# Mutating a nanobody against a bacterial pathogenicity locus protein

The target, a bacterial protein annotated as Pathogenicity locus: MSDLQKIPGIGKSIEQDLFHIGINCIDDLKGKDPELLFIKSCDYKGYQEDRCLLYVFRLAVYYAENEKRDSNKLKWWYWKDYE

The starting nanobody: QVQLVESGGGLVQAGGSLRLSCAASGRTSGIKNVGWYRQAPGKQRELVAAINSGGRTTYGDFVKGRFTISRGNAKNTVYLQMNSLSVEDTAVYYCAALDVNIGSSKGGRERFFNYWGQGTQVTVSS

Computed backbone of the complex, before any changes:
Amino acid sequence: MSDLQKIPGIGKSIEQDLFHIGINCIDDLKGKDPELLFIKSCDYKGYQEDRCLLYVFRLAVYYAENEKRDSNKLKWWYWKDYE
Amino acid sequence: QVQLVESGGGLVQAGGSLRLSCAASGRTSGIKNVGWYRQAPGKQRELVAAINSGGRTTYGDFVKGRFTISRGNAKNTVYLQMNSLSVEDTAVYYCAALDVNIGSSKGGRERFFNYWGQGTQVTVSS
């Protein structure tokens, strides 16, 4: 079992999505771009994923890149589109 | 409206190199991600490479370091440098603009992009 499920909003299904695109642990998320991860996940599946997956990917990268974390940013809906 | 025009395709011998260009025109300000896809006859279209507005990239697994996506200095042009080409790389290569509002009128299996070019043929001879 990977440490990915420690990230709020990541259960078994999203963990598998990350495995399929080469993300096997929290450290693998460092330096990654959430939109490109989402694009690659959609390409693997062959269809457009729900945008909530993109928001979870944004949270996941934030989580991996920050040891001190703002509790408000640990909610996937914090990462909705800004524009 | 955004228009995407690919160029640089053609015939090349195995082991050779080719550089594809994608020129974007029109209302380009909302486009954050640009990608290259390819489709060989009888096969599914597959991601080759994508680049975001900040210069970060991702590549399809089959690329294995042979191709490089980049932006031109003016940011309206995206390039795909293809090295070490093999016969398996023969396909029509499409430039696509990747909108964060990714929608499909027919469900989740068909399209990830709002704008597509017409495609440019790359043919690799053995």

The target site combines helical residues, including Glu35, Leu36, Phe38, Ile39 and Lys40, with loop residues such as Gly31, Asp33 and Gln48. Numbering runs sequentially along each chain, without an antibody scheme.

All structures and binding outcomes here are computed, not measured. The starting nanobody has no reliable modelled placement on the target, so its contacts are unknown.

## R56Y/N101Y

Do tyrosines help in place of Arg56 and Asn101, in the nanobody's binding loops CDR2 and CDR3?

Result: Predicted binding is about the same, and placement stays uncertain. The start remains the best design so far.

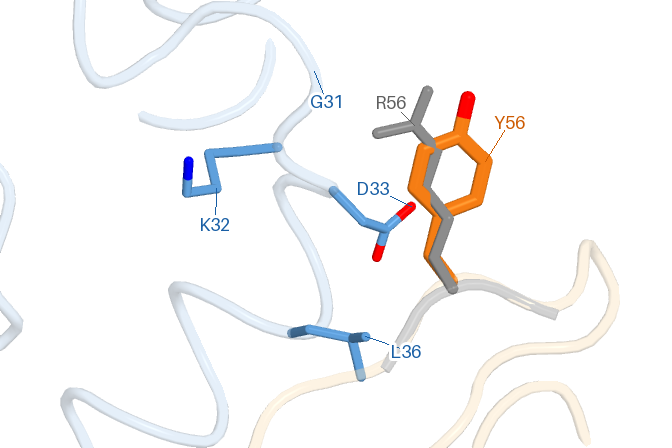
R56Y near target Gly31, Lys32, Asp33 and Leu36, with the old side chain gray, the new one orange and target residues blue. Dashes in these pictures mark polar contacts in a single prediction; only those that persist from model to model count as bonds in the text.

## F112E

What if aromatic Phe112 in CDR3 becomes a negatively charged glutamate?

Result: The mutant is predicted to bind worse. Losing hydrophobic surface may matter, though there are no dependable contacts to confirm it.

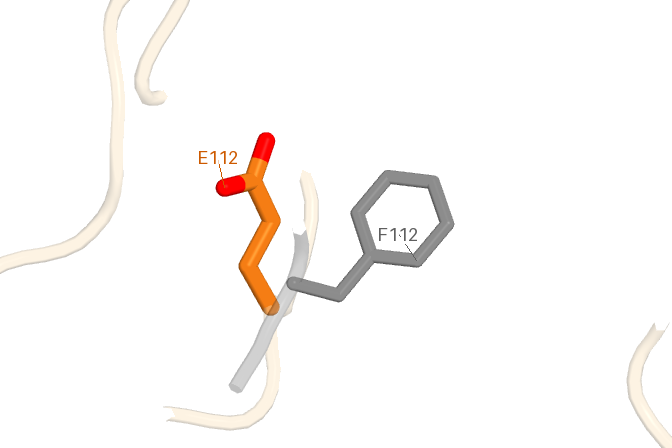
F112E, with no target residue close enough to draw.

## T58N/R111K

How do two conservative swaps fare, asparagine for CDR2's Thr58 and lysine for CDR3's Arg111?

Result: The predicted effect is negative, and neither mutation can be singled out.

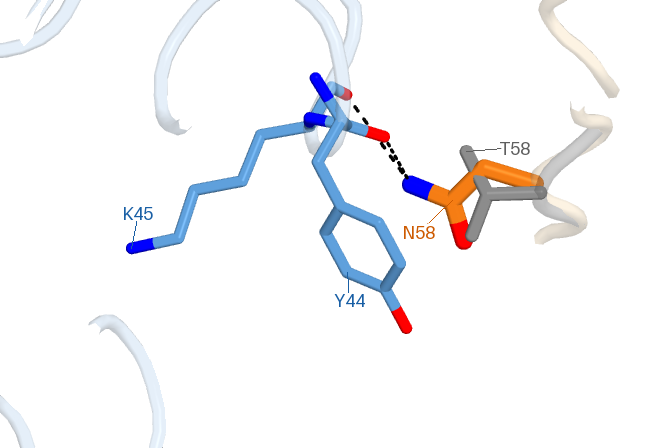
T58N with target Tyr44 and Lys45.

## K32Y/G108Q

What happens when Lys32 in CDR1 becomes tyrosine and flexible Gly108 in CDR3 becomes glutamine?

Result: The modelled interaction gets weaker, with no trustworthy structure to explain why.

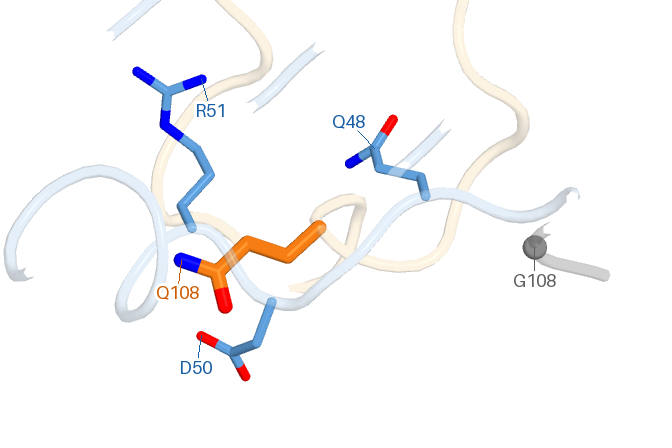
G108Q with target Gln48, Asp50 and Arg51.

## I51L

Does it matter if CDR2's Ile51 becomes leucine, the same size but differently branched?

Result: The swap is predicted to impair binding, for reasons that remain unclear.

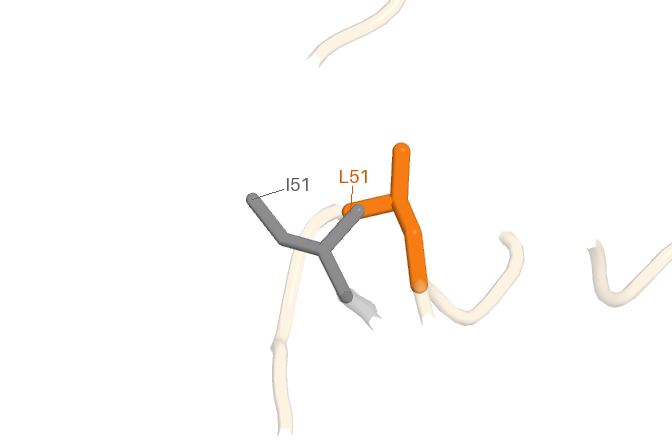
I51L, with no target residue within drawing range.

## G108D/F113W

What about giving CDR3 an aspartate at Gly108 and a larger ring, tryptophan, at Phe113?

Result: The pair is predicted to destabilize the complex. Placement is still unresolved, and the two effects cannot be separated.

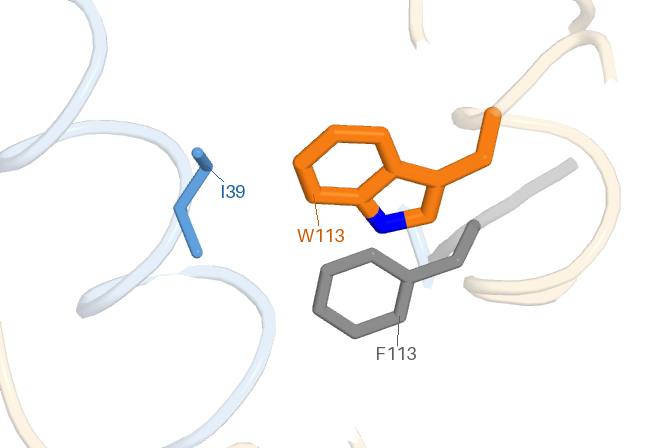
F113W with target Ile39.

## R109M

Methionine keeps a long side chain at CDR3's Arg109 but removes the charge. Does that count?

Result: Predicted binding is essentially unchanged, and the nanobody still lacks a clear orientation.

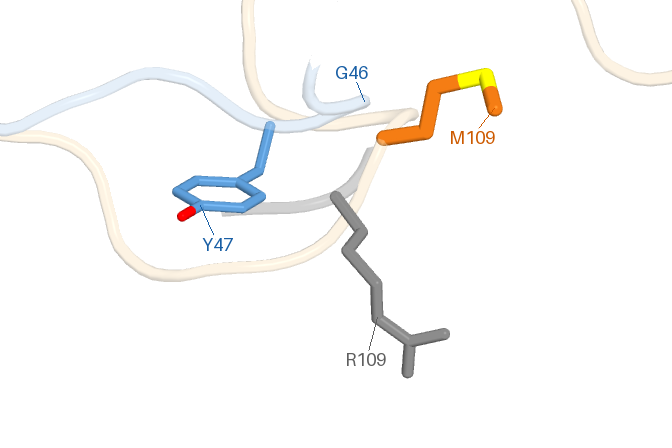
R109M with target Gly46 and Tyr47.

## N52H

Can a histidine ring replace the small amide of Asn52 in CDR2?

Result: This mutant is predicted to bind worse, with no reliable contacts to interpret. The start is still the best design so far.

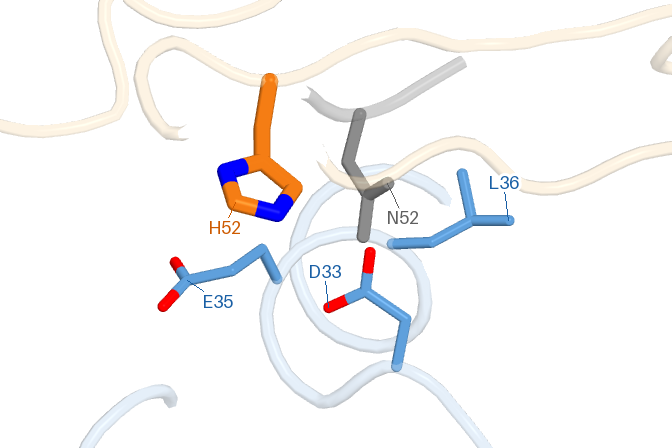
N52H with target Asp33, Glu35 and Leu36.

## K32R/N33Y

What if two CDR1 neighbours change together, Lys32 to arginine and Asn33 to tyrosine?

Result: The modelled interaction gets far stronger, and the nanobody takes up a defined position. Its Tyr33 hydrogen bonds to target Asp33 and rests against Asp33, Glu35 and Leu36, while its Arg32 makes no consistent contact.

Tyrosine offers a ring for packing and a hydroxyl for hydrogen bonding, which suits a patch where acids flank a leucine. That makes it the likelier contributor, although neither mutation is tested alone. Both carry forward in the best design so far.

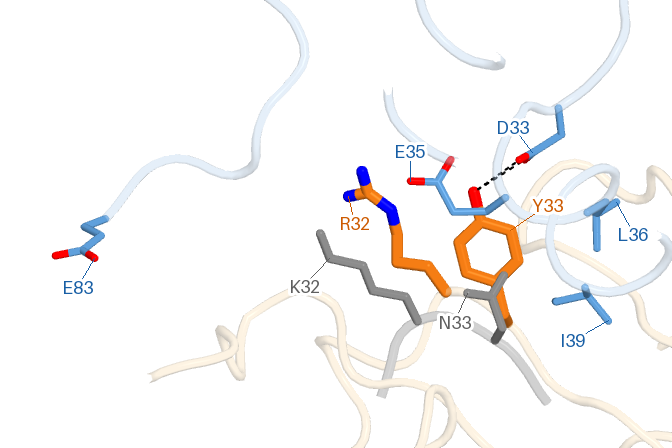
N33Y and K32R with target Asp33, Glu35, Leu36, Ile39 and Glu83.

## R56F/F112E

Binder Arg56 now hydrogen bonds to the backbone of target Gly31. Binder Phe112 nestles against target Glu35, Phe38 and Ile39, and its backbone bonds to Gln48. Can phenylalanine and glutamate, respectively, take over?

Result: The predicted effect is strongly negative, and the defined placement is lost. A charge in place of a ring against hydrophobic residues is a plausible cause, consistent with F112E alone.

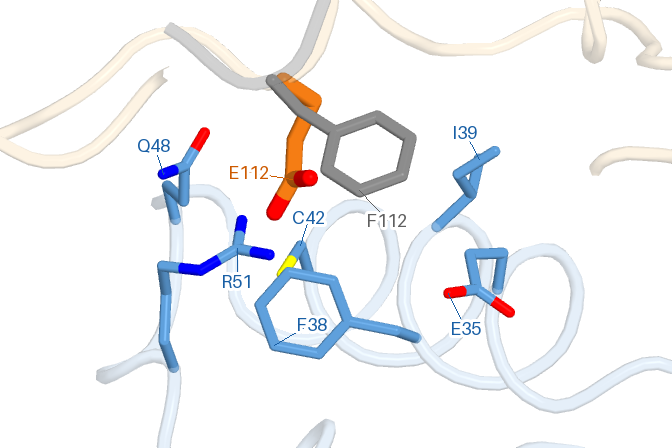
F112E overlaid on the earlier pose, with target Glu35, Phe38, Ile39 and Gln48.

## R56F

What does phenylalanine do by itself in place of binder Arg56, the partner of target Gly31?

Result: It is predicted to impair binding. The hydrogen bond disappears, and the ring only grazes target Gly31 and Leu36, apparently offering little packing in return. The loss is smaller than with the pair, suggesting that F112E adds its own cost.

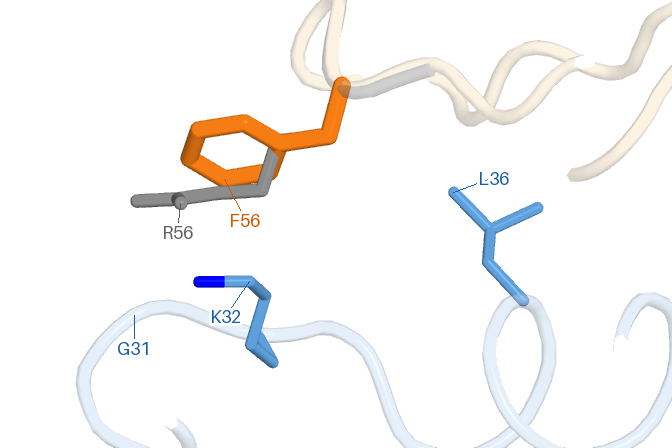
R56F with target Gly31, Lys32 and Leu36.

## T58E

Binder Thr58 lies against target Leu36. Is a longer, acidic glutamate useful here?

Result: The predicted effect is neutral, so threonine stays. Glu58 keeps the Leu36 contact and forms salt bridges with target Lys32 and Lys40, but binder Asp61 loses its own bridge to Lys40. The gains and the loss may cancel.

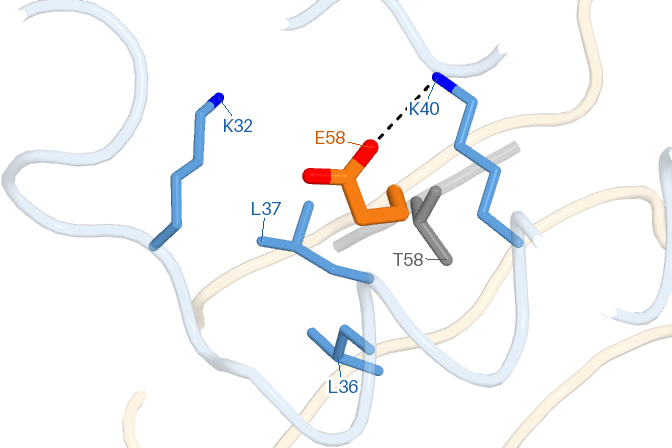
T58E with target Lys32, Leu36, Leu37 and Lys40.

## R56S/R111Y

Binder Arg56 bonds to target Gly31, while binder Arg111 just brushes target Gln48. What if they become serine and tyrosine?

Result: Predicted binding holds about level, and neither mutation is kept. Ser56 loses the bond and only skims target Leu36, while Tyr111 makes a backbone hydrogen bond to Gln48. Either the Gly31 bond is dispensable or the second mutation compensates.

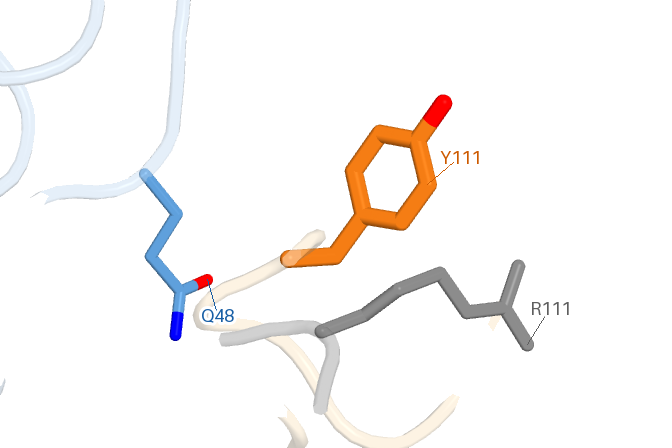
R111Y with target Gln48.

## T58D/F113V

Binder Thr58 and Phe113 lean on target Leu36 and Ile39, respectively. How do aspartate and valine compare?

Result: The mutant is predicted to bind far worse and can no longer be placed reliably. Valine may be too small to cover Ile39, and aspartate may hold its charge too near Leu36, but neither is tested separately.

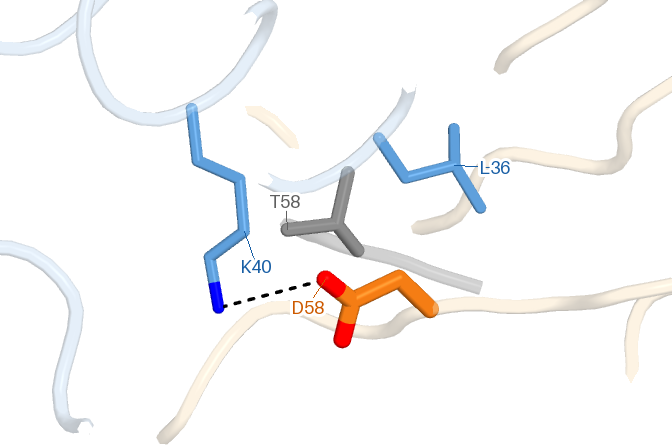
T58D with target Leu36 and Lys40.

## A50Y/T57L

In CDR2, Ala50 lightly contacts target Leu36 and Ile39, and Thr57 just reaches Leu36. Do the larger tyrosine and leucine fit?

Result: They are predicted to destabilize the complex severely, leaving no clear binding geometry. One possibility is that tyrosine crowds a space sized for alanine.

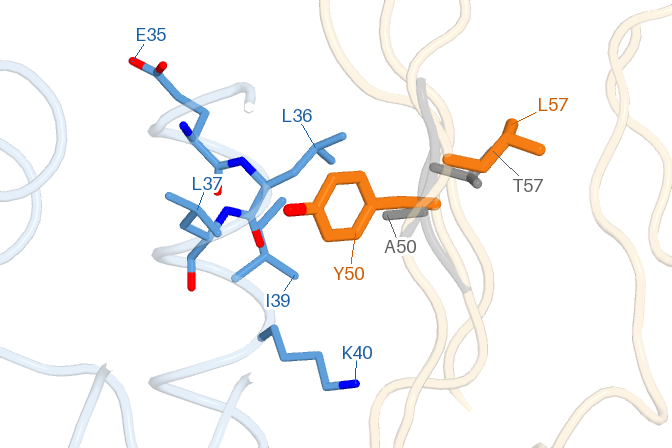
A50Y and T57L overlaid on the earlier pose, with target Glu35, Leu36, Leu37, Ile39 and Lys40.

## F113W

Binder Phe113 sits against target Ile39. What does tryptophan do here as a single mutation?

Result: It is predicted to improve binding and joins the best design so far. Trp113 meets the same Ile39, and its broader ring probably covers that hydrophobic side chain more fully. The earlier loss with G108D/F113W may reflect the aspartate, or the absence of K32R/N33Y.

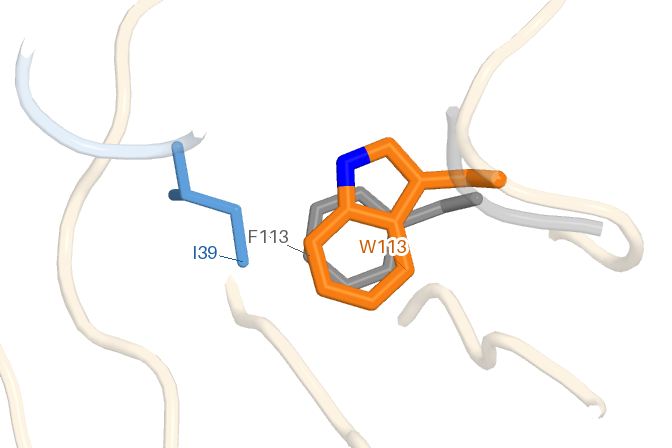
F113W beside target Ile39.

## R56K

Can lysine, also long and positive, stand in for binder Arg56 at the backbone of target Gly31?

Result: The modelled interaction is about as strong as before. Lys56 also hydrogen bonds to that backbone, which likely explains the tie. Arginine stays.

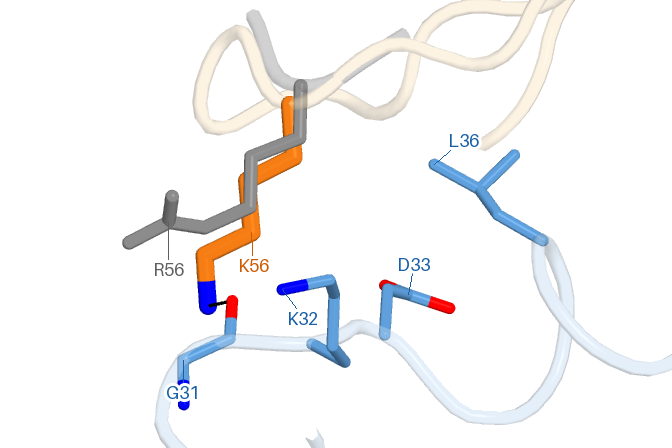
R56K with target Gly31, Lys32, Asp33 and Leu36.

## K32R/N33Y/F113W

The best design overall carries these three mutations. It has a confidently modelled interface and is predicted to bind far better than the start.

Its sequence: QVQLVESGGGLVQAGGSLRLSCAASGRTSGIRYVGWYRQAPGKQRELVAAINSGGRTTYGDFVKGRFTISRGNAKNTVYLQMNSLSVEDTAVYYCAALDVNIGSSKGGRERFWNYWGQGTQVTVSS

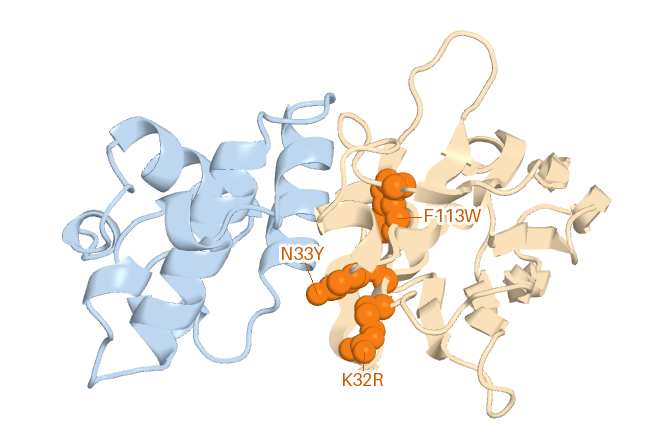
The whole final complex, with the target pale blue, the binder pale orange and side chains that differ from the start as orange spheres.

## What this target wants from a binder

The predictions favor aromatic side chains along the target helix that bears Glu35, Leu36, Phe38 and Ile39. Binder Tyr33 combines packing there with hydrogen bonds to target Asp33 and Glu35 in the final model. From CDR3, Phe112 covers target Glu35, Phe38 and Ile39, and position 113 also meets Ile39, with tryptophan preferred over phenylalanine. Binder Leu47, Ala50 and Thr58 add further packing.

Polar contacts surround this core. Binder Asn52 bonds to target Asp33, binder Asp61 and the backbone of Tyr59 hold target Lys40, and the CDR3 backbone at Glu110 and Phe112 engages target Gln48. Binder position 56 accepts arginine or lysine, and serine when paired with R111Y.

The predictions argue against phenylalanine at 56, glutamate at 112, and the pairs A50Y/T57L and T58D/F113V. They also show no net gain from new salt bridges at position 58, where an existing bridge is lost in the exchange.